Engineer: What surface of the target does the binder cover?

Analyst: A patch formed by two helical stretches and a loop near the start of the chain, mixing hydrophobic and charged side chains. The target is a helicase HerA domain-containing protein from Clostridium, possibly just one domain of it. Every structure and binding effect here is computed, and none is measured.

Engineer: The target sequence is MKKSIDNNIELQKFKDEFESNLKIYEGKPGGGKSFSAKSEINQLSLMEDINIYVIDSHKEYKKLDRENVNINNDIENIFEILDDIYEKSGVLTVNQKTIVYIENFELYCRGREKQIKFLDYAEKLKHHGISFVLIVQDLEFMDRLIRNMYLLYCGEHYEFNRD

The binder, a 78-residue minibinder, starts as DDDEDEESIVQRLLARFIERAIRRLRRDDDLPPFPPGTPIVDDGVLDGLSPDAALVIAFNIARVVRAYRAARRARRRR

Modelled complex:
């Protein structure tokens, strides 16, 4: 039996008009960011109303035998998969939420144009119940102004260290 | 013409981010929300600005919001 997470607070946060649908997990390899993401995915996958996509070209994530978890290892153009996710979430306004974990986000959004385009997608997709967790080693691949744009938009920015 | 829409995207995004920051700051101060469906910041408010200029404006607004929140947290901890 799927156990309802006692608080629907995470689902309520996705629906809050003023809350961001973007989280950033930042940290060096071995700092725990992927471990935290894997733990979150395992817990969230038990909820019937959540669909999870993992973009993972380095095969950091073990495949789960669950219908609501989709792990994608062969992505060259992130915007193509985002379009596909939007299309598949066609029953958007009701009880379903989609969470997209992007492991090694640096691989997919190099350059100012793509970085701005991603924020545009994220802002638009919020209204369709889609949220993002960006997993990066650091934000230095973005120039300072773009970094601040991301930090201005994101709701939670976690830095993962050994201590 | 088509490939240069980046400036329009940046201008719209930054206008939306500014509005969200204002609305969230107002909510955090327990002020009544603005009427729904009425934008405070027009999507075109940054029209004519280069992407760099629009980003500088949004950056300074973000710094003001962060400074306000930090000062508010320090007062509440007392």
């Amino acid at each position: 039996m799927k156990k309802s997470i006692d608080n629907n607070i995470e689902l309520q946060k996705f629906k809050d008009e003023f809350e961001s649908n973007l989280k950033i997990y930042e940290g060096k390899p071995g700092g725990g960011k992927s471990f935290s993401a894997k733990s979150e995915i395992n817990q969230l996958s038990l909820m019937e109303d959540i669909n999870i996509y993992v973009i993972d070209s380095h095969k950091e994530y073990k495949k789960l035998d669950r219908e609501n978890v989709n792990i994608n290892n062969d992505i060259e153009n992130i915007f193509e998969i985002l379009d596909d996710i939007y299309e598949k979430s066609g029953v958007l306004t009701v009880n379903q939420k989609t969470i997209v974990y992007i492991e090694n986000f640096e691989l997919y959004c190099r350059g100012r144009e793509k970085q701005i385009k991603f924020l545009d997608y994220a802002e638009k997709l919020k209204h369709h119940g889609i949220s993002f967790v960006l997993i990066v080693q650091d934000l230095e691949f973005m120039d300072r102004l773009i970094r601040n744009m991301y930090l201005l938009y994101c709701g939670e920015h976690y830095e993962f260290n050994r201590d | 013409d088509d490939d240069e829409d980046e400036e329009s995207i940046v201008q719209r995004l930054l206008a939306r981010f500014i509005e969200r920051a204002i609305r969230r700051l107002r909510r955090d101060d327990d002020l009544p929300p603005f009427p729904p469906g009425t934008p405070i910041v027009d999507d075109g408010v940054l029209d004519g600005l280069s992407p760099d200029a629009a980003l500088v404006i949004a950056f300074n607004i973000a710094r003001v919001v962060r400074a306000y929140r930090a000062a508010r947290r320090a007062r509440r901890r007392r």

Each design makes swaps in the parent, the best binder so far. What happens with Arg16→His in the binder's first helix and Asp52→Tyr in its second?

Analyst: Neither old residue has a known partner, because the starting binder has no reliable placement on the target. The pair is disfavored by the calculation. This design cannot be placed either, so contacts offer no explanation.

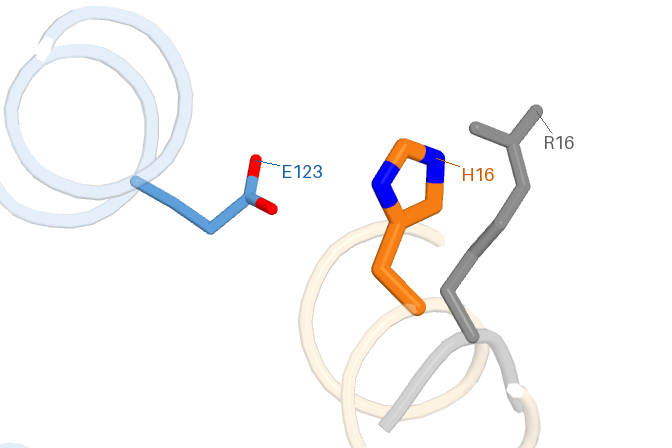
Arg16→His near target Glu123, with the old side chain gray, the new one orange and target residues blue. Dashes in these pictures mark polar contacts in a single prediction; the text follows the consensus of the predictions, so the two can differ.

Engineer: What about Phe17→Lys with Asp52→Glu?

Analyst: Again, the old residues have no dependable contacts. The calculation disfavors this design, and its position remains uncertain. The starting sequence stays the parent.

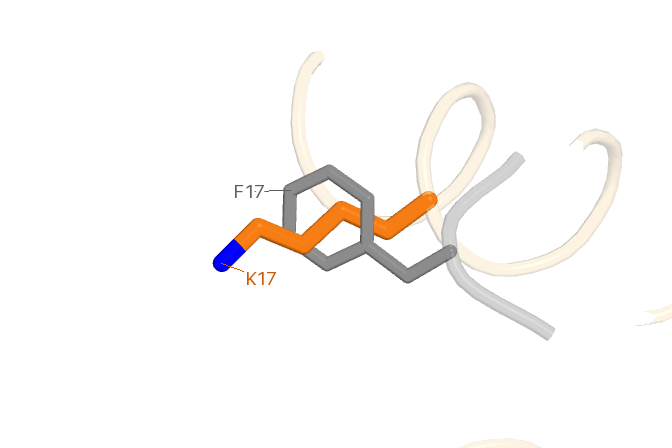
Phe17→Lys, with no target residue close enough to draw.

Engineer: And Val10→Ile with Phe17→Tyr, both in the first helix?

Analyst: With the parent unplaced, neither has an assigned partner. This pair is favored and carries forward. A definite pose appears, with Ile10 against target Ile116 and Met149, and Tyr17 against target Leu152 and Tyr153. Slightly larger side chains may fill this hydrophobic surface better, though the credit cannot be divided between them.

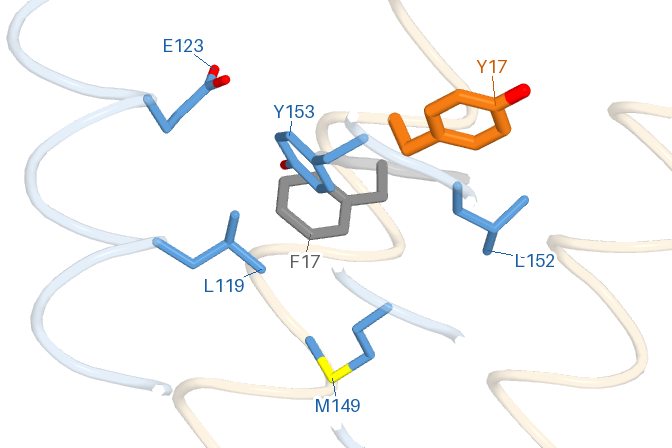
Phe17→Tyr among target Leu119, Glu123, Met149, Leu152 and Tyr153.

Engineer: How does Arg24→Thr fare alongside Ala62→Gln?

Analyst: Arg24, in the first helix, rests on target Phe18, while Ala62, in the second, only grazes target Leu152. The calculation favors the design, making it the parent. Thr24 stays on Phe18, and Gln62 reaches both Phe18 and Leu152, hydrogen bonding to the latter's backbone. Binder Ala58 and Phe59 gain packing on target Leu152 and Asn148 respectively, although binder Arg27 loses its salt bridge to target Glu19. A better-seated second helix may be the reason, but neither swap is tested alone.

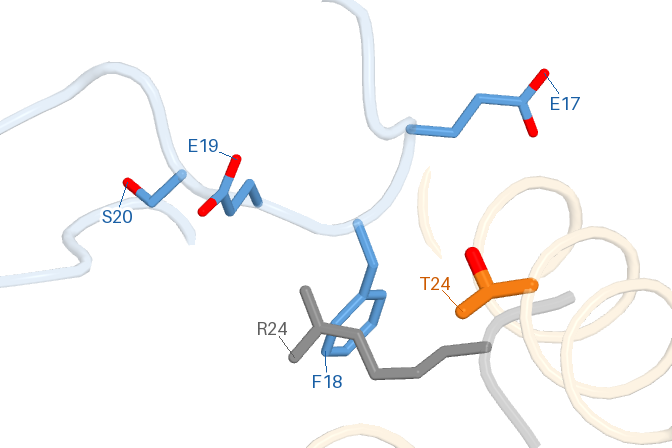
Arg24→Thr beside target Glu17, Phe18, Glu19 and Ser20.

Engineer: Suppose that position changes again, with Thr24→Tyr?

Analyst: Thr24 lies against target Phe18. Tyrosine is strongly disfavored, and the binder loses its defined pose. Since both threonine and flexible arginine fit here, a rigid ring probably crowds the target loop.

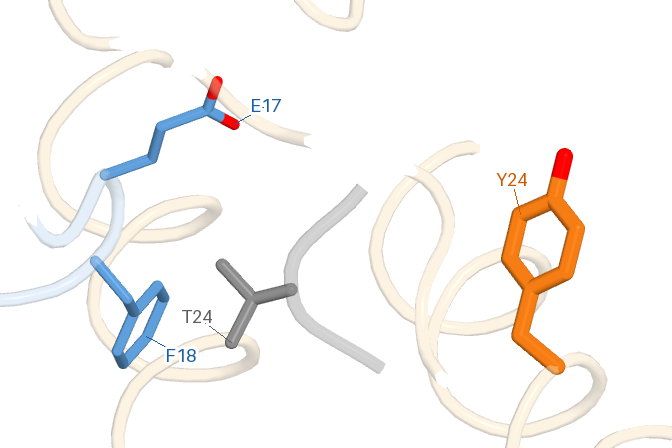
Thr24→Tyr next to target Glu17 and Phe18.

Engineer: What does Leu14→Asp do in the first helix?

Analyst: Leu14 packs against target Met149. The calculation disfavors the swap heavily, with no trustworthy pose remaining. Aspartate likely removes hydrophobic packing and puts a charge where water can hardly stabilize it.

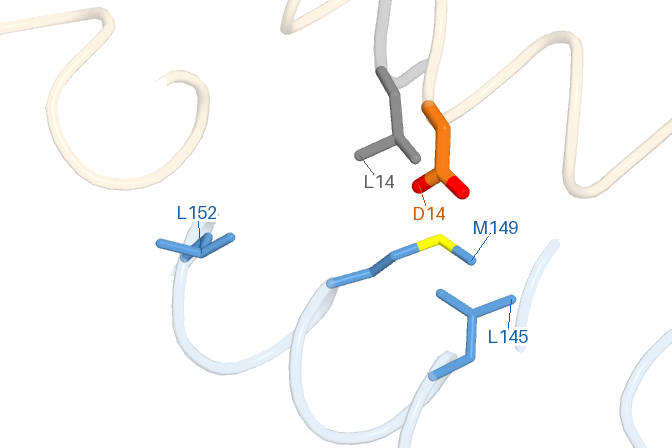
Leu14→Asp near target Leu145, Met149 and Leu152.

Engineer: Take Ser8→Ala in the first helix and Arg69→Gln in the second.

Analyst: Ser8 has no lasting target contact, whereas Arg69 forms a salt bridge with target Asp16. Together the swaps are strongly disfavored, and the placement becomes uncertain. Losing a positive charge beside the acidic loop is a plausible cause, but an effect of Ala8 cannot be excluded.

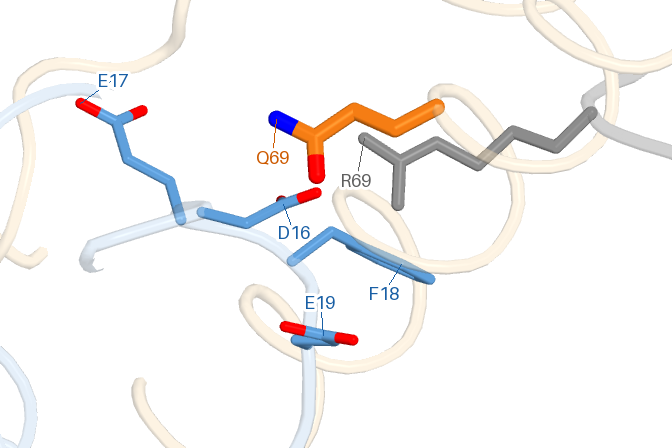
Arg69→Gln by target Asp16, Glu17, Phe18 and Glu19.

Engineer: How about Leu55→Ala by itself?

Analyst: Leu55, in the second helix, lies across target Asn148, Met149 and Leu152. Alanine is disfavored by a wide margin, leaving no settled pose. Its methyl group is presumably too short to cover that surface, which suggests that leucine anchors this helix.

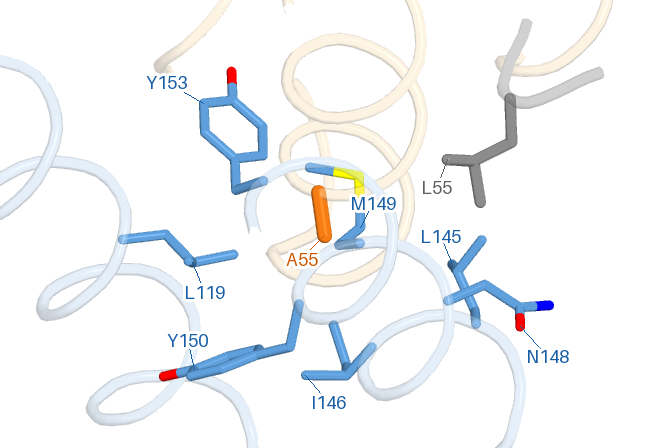
Leu55→Ala facing target residues including Leu145, Asn148 and Met149.

Engineer: What comes of Ile9→Leu, Asp47→Ala and Phe59→Gln together?

Analyst: Ile9, in the first helix, touches target Ile116. Asp47 sits in a loop with no steady partner, and Phe59 packs on target Asn148 and Leu152. The combination is favored by the calculation, and all three are kept. Leu9 still meets Ile116, Ala47 makes no steady contact, and Gln59 merely brushes the residues that phenylalanine covered. These contacts do not explain the gain, though they show that the pose can hold without a ring at 59.

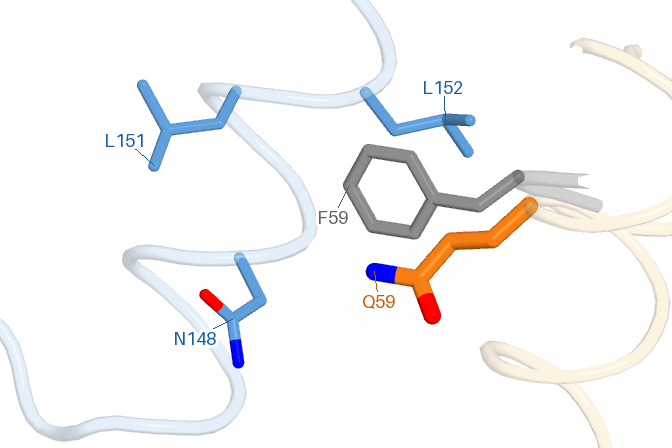
Phe59→Gln beside target Asn148, Leu151 and Leu152.

Engineer: What if Glu6→Asp in the first helix accompanies Val65→Glu in the second?

Analyst: Glu6 lies against target Arg112 and Ile116 and forms a salt bridge with that arginine. Val65 touches target Phe18. The calculation strongly disfavors this design and cannot place it reliably. Aspartate keeps the charge but shortens the reach, while glutamate brings a negative charge to a ring in an acidic loop. Either could be responsible.

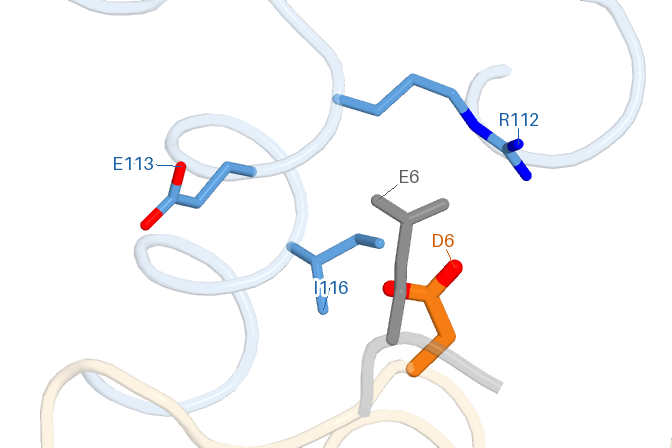
Glu6→Asp near target Arg112, Glu113 and Ile116.

Engineer: And the second-helix neighbors, Ala58→Val and Gln59→Arg?

Analyst: Both lightly touch target Leu152, and Gln59 also skims target Asn148. These swaps are sharply disfavored, and no clear pose survives. Branched valine suits a helix less well and may crowd the interface, or arginine's charge may be unwelcome where phenylalanine and glutamine both fit.

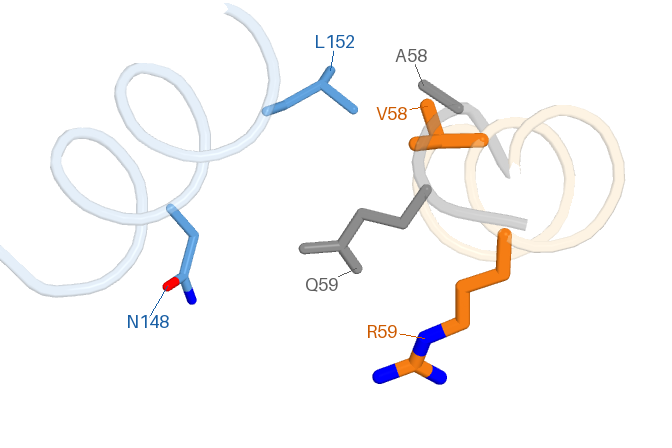
Gln59→Arg and Ala58→Val opposite target Asn148 and Leu152.

Engineer: Where do Arg16→Lys and Ala21→Gly lead, in the first helix?

Analyst: Arg16 has a salt bridge to target Asp120, and Ala21 rests on target Phe18. The calculation disfavors the pair, so the parent stands. Lys16 only brushes target Asp120 and Glu123, and Gly21 has no steady contact. Binder Ile10 gains target Leu145 and Ile146, and binder Arg23 pairs with target Glu17. However, binder Glu6 leaves target Ile116, and binder Leu13 loses a backbone hydrogen bond to target Tyr153. The losses seem to outweigh the gains, and glycine may also loosen the helix.

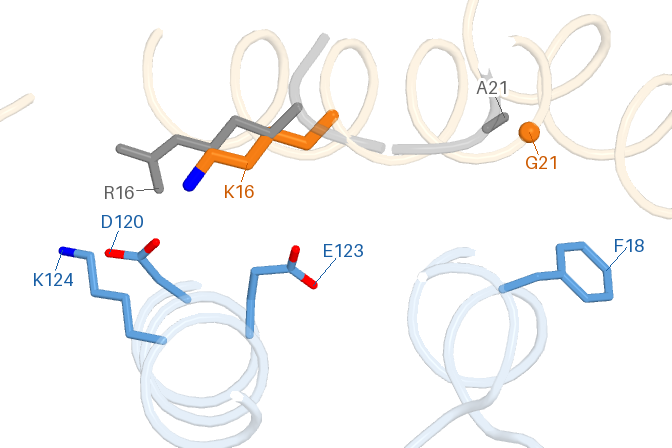
Arg16→Lys and Ala21→Gly with target Phe18, Asp120, Glu123 and Lys124.

Engineer: Consider Arg20→Tyr, Asp52→Ser and Leu55→Ala.

Analyst: Arg20, in the first helix, forms a salt bridge with target Glu123 and lies against the similarly charged target Lys126. Asp52 grazes target Leu145, and Leu55 now covers target Leu145, Asn148 and Met149. This set is heavily disfavored, with no dependable pose. Leu55→Ala alone has that effect in an earlier parent, so little can be inferred about the other swaps.

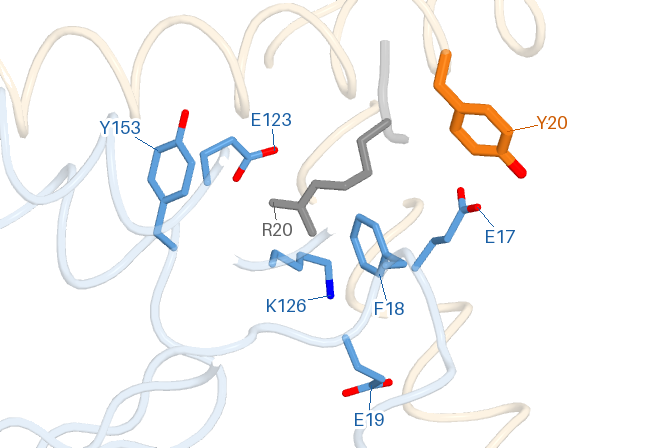
Arg20→Tyr near target residues including Phe18, Glu123, Lys126 and Tyr153.

Engineer: How do Leu14→Phe and Gln62→Tyr turn out?

Analyst: Leu14 contacts target Met149. Gln62 packs on target Phe18 and Leu152, with a hydrogen bond to the Leu152 backbone. The calculation disfavors this pair by a large margin, and the pose is no longer defined. Phenylalanine keeps position 14 hydrophobic but may be too bulky, while tyrosine may not reproduce glutamine's hydrogen bond. Their effects cannot be separated.

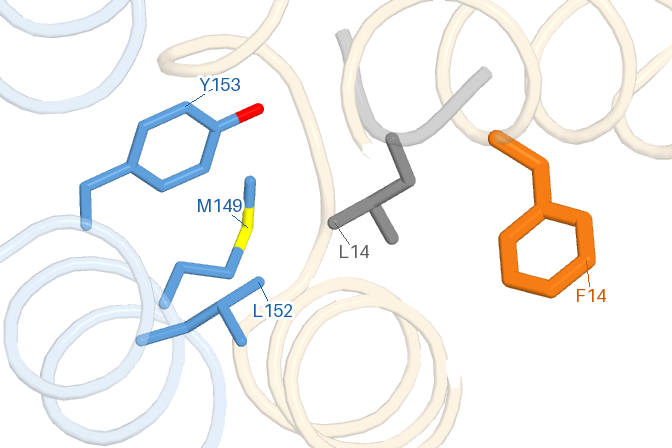
Leu14→Phe beside target Met149, Leu152 and Tyr153.

Engineer: What about Asp30→Gly?

Analyst: Asp30 lies in a binder loop and has no steady target contact. The swap is favored, giving a new parent. Gly30 has no steady partner either, but binder Arg20 now packs against target Glu19, and binder Arg23 forms a salt bridge with it, while also approaching the positive target Lys126. The effect looks indirect. A more flexible, less acidic binder loop may let the first helix settle against the target's acidic loop.

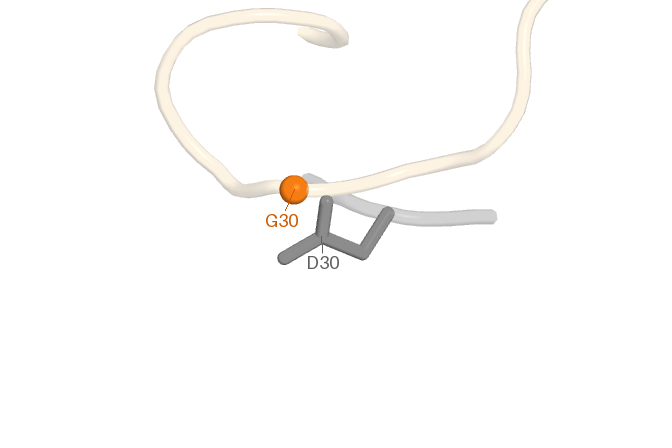
Asp30→Gly, with no target residue near enough to be shown.

Engineer: What follows from Arg12→Leu, Arg16→Lys and Arg20→Asp along the first helix?

Analyst: Arg12 pairs with target Asp120, close to target Lys124, and Arg16 rests on target Glu123. Arg20 forms a salt bridge with Glu123, hydrogen bonds to the backbone of target Phe18 and Glu19, and packs on those loop residues and on target Lys126 and Tyr153. The design is strongly disfavored by the calculation and has no reliable placement. Removing one positive charge and reversing another probably spoils the match to these acidic residues, though no single swap is isolated.

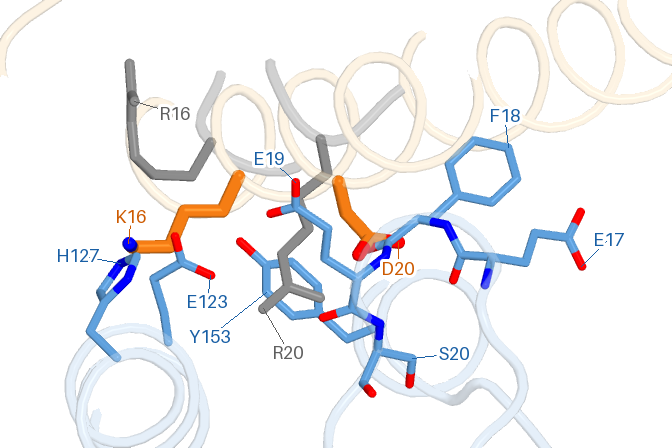
Arg20→Asp and Arg16→Lys near target residues including Phe18, Glu19, Glu123 and Tyr153.

Engineer: And Glu6→Pro with Leu31→Glu?

Analyst: Glu6 still packs on target Arg112 and Ile116, with its salt bridge to Arg112, while Leu31, in a loop, has no steady partner. The calculation strongly disfavors the pair. Pro6 only grazes Ile116, and Glu31 makes no steady contact. Binder Leu13 loses its packing on target Leu119 and Tyr153, along with its backbone hydrogen bond to Tyr153. Binder Leu55 gains target Met149, and binder Arg69 gains target Phe18 and a salt bridge to target Glu19. Proline may unseat the first helix by removing its salt bridge, but Glu31 could also disturb the binder's fold.

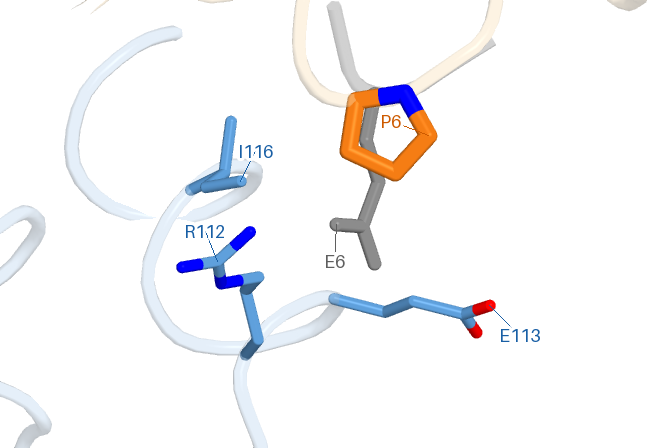
Glu6→Pro by target Arg112, Glu113 and Ile116.

Engineer: Which design is best overall?

Analyst: The one made by Asp30→Gly, which also carries Ile9→Leu, Val10→Ile, Phe17→Tyr, Arg24→Thr, Asp47→Ala, Phe59→Gln and Ala62→Gln. The calculation favors it greatly over the start and predicts its interface with confidence. Its sequence is DDDEDEESLIQRLLARYIERAIRTLRRDDGLPPFPPGTPIVDDGVLAGLSPDAALVIAQNIQRVVRAYRAARRARRRR

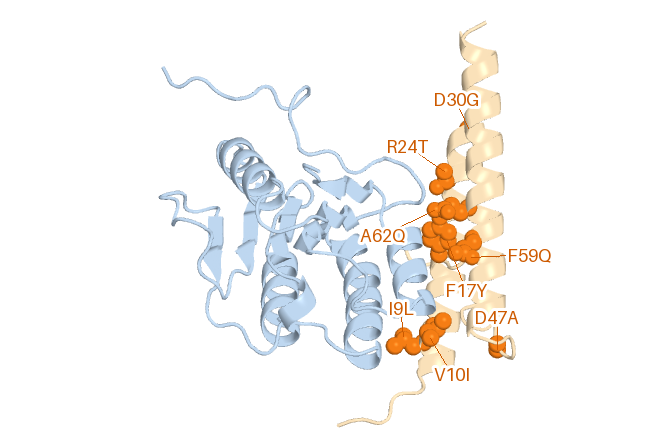
The whole final complex, with the target pale blue, the binder pale orange and side chains that differ from the start as orange spheres.

Engineer: So what does this target want from a binder?

Analyst: The predictions favor a closely fitted hydrophobic center. Binder Leu9, Ile10, Leu13, Leu14 and Tyr17 together cover target Ile116, Leu119, Met149, Leu152 and Tyr153, while binder Leu55 covers target Leu145 and Asn148. Around target Phe18, they favor compact side chains at binder positions 21, 24 and 65, with glutamine at 62 also reaching target Leu152.

At the rim, they favor long side chains of complementary charge. Binder Glu6 meets target Arg112, binder arginines 12, 16 and 20 face target Asp120 and Glu123, and binder arginines 23, 27, 66 and 69 line the acidic target loop from Asp16 to Glu19. Binder Asp52 pairs with target Arg144, and glycine at binder position 30 appears to help from outside the interface.

The clearest things to avoid, each seen as a lone swap, are aspartate at binder position 14, alanine at 55 and tyrosine at 24. With less certainty, since those swaps come in groups, the predictions also favor keeping the rim's charges and reach, and avoiding extra bulk at 14, 58 and 62.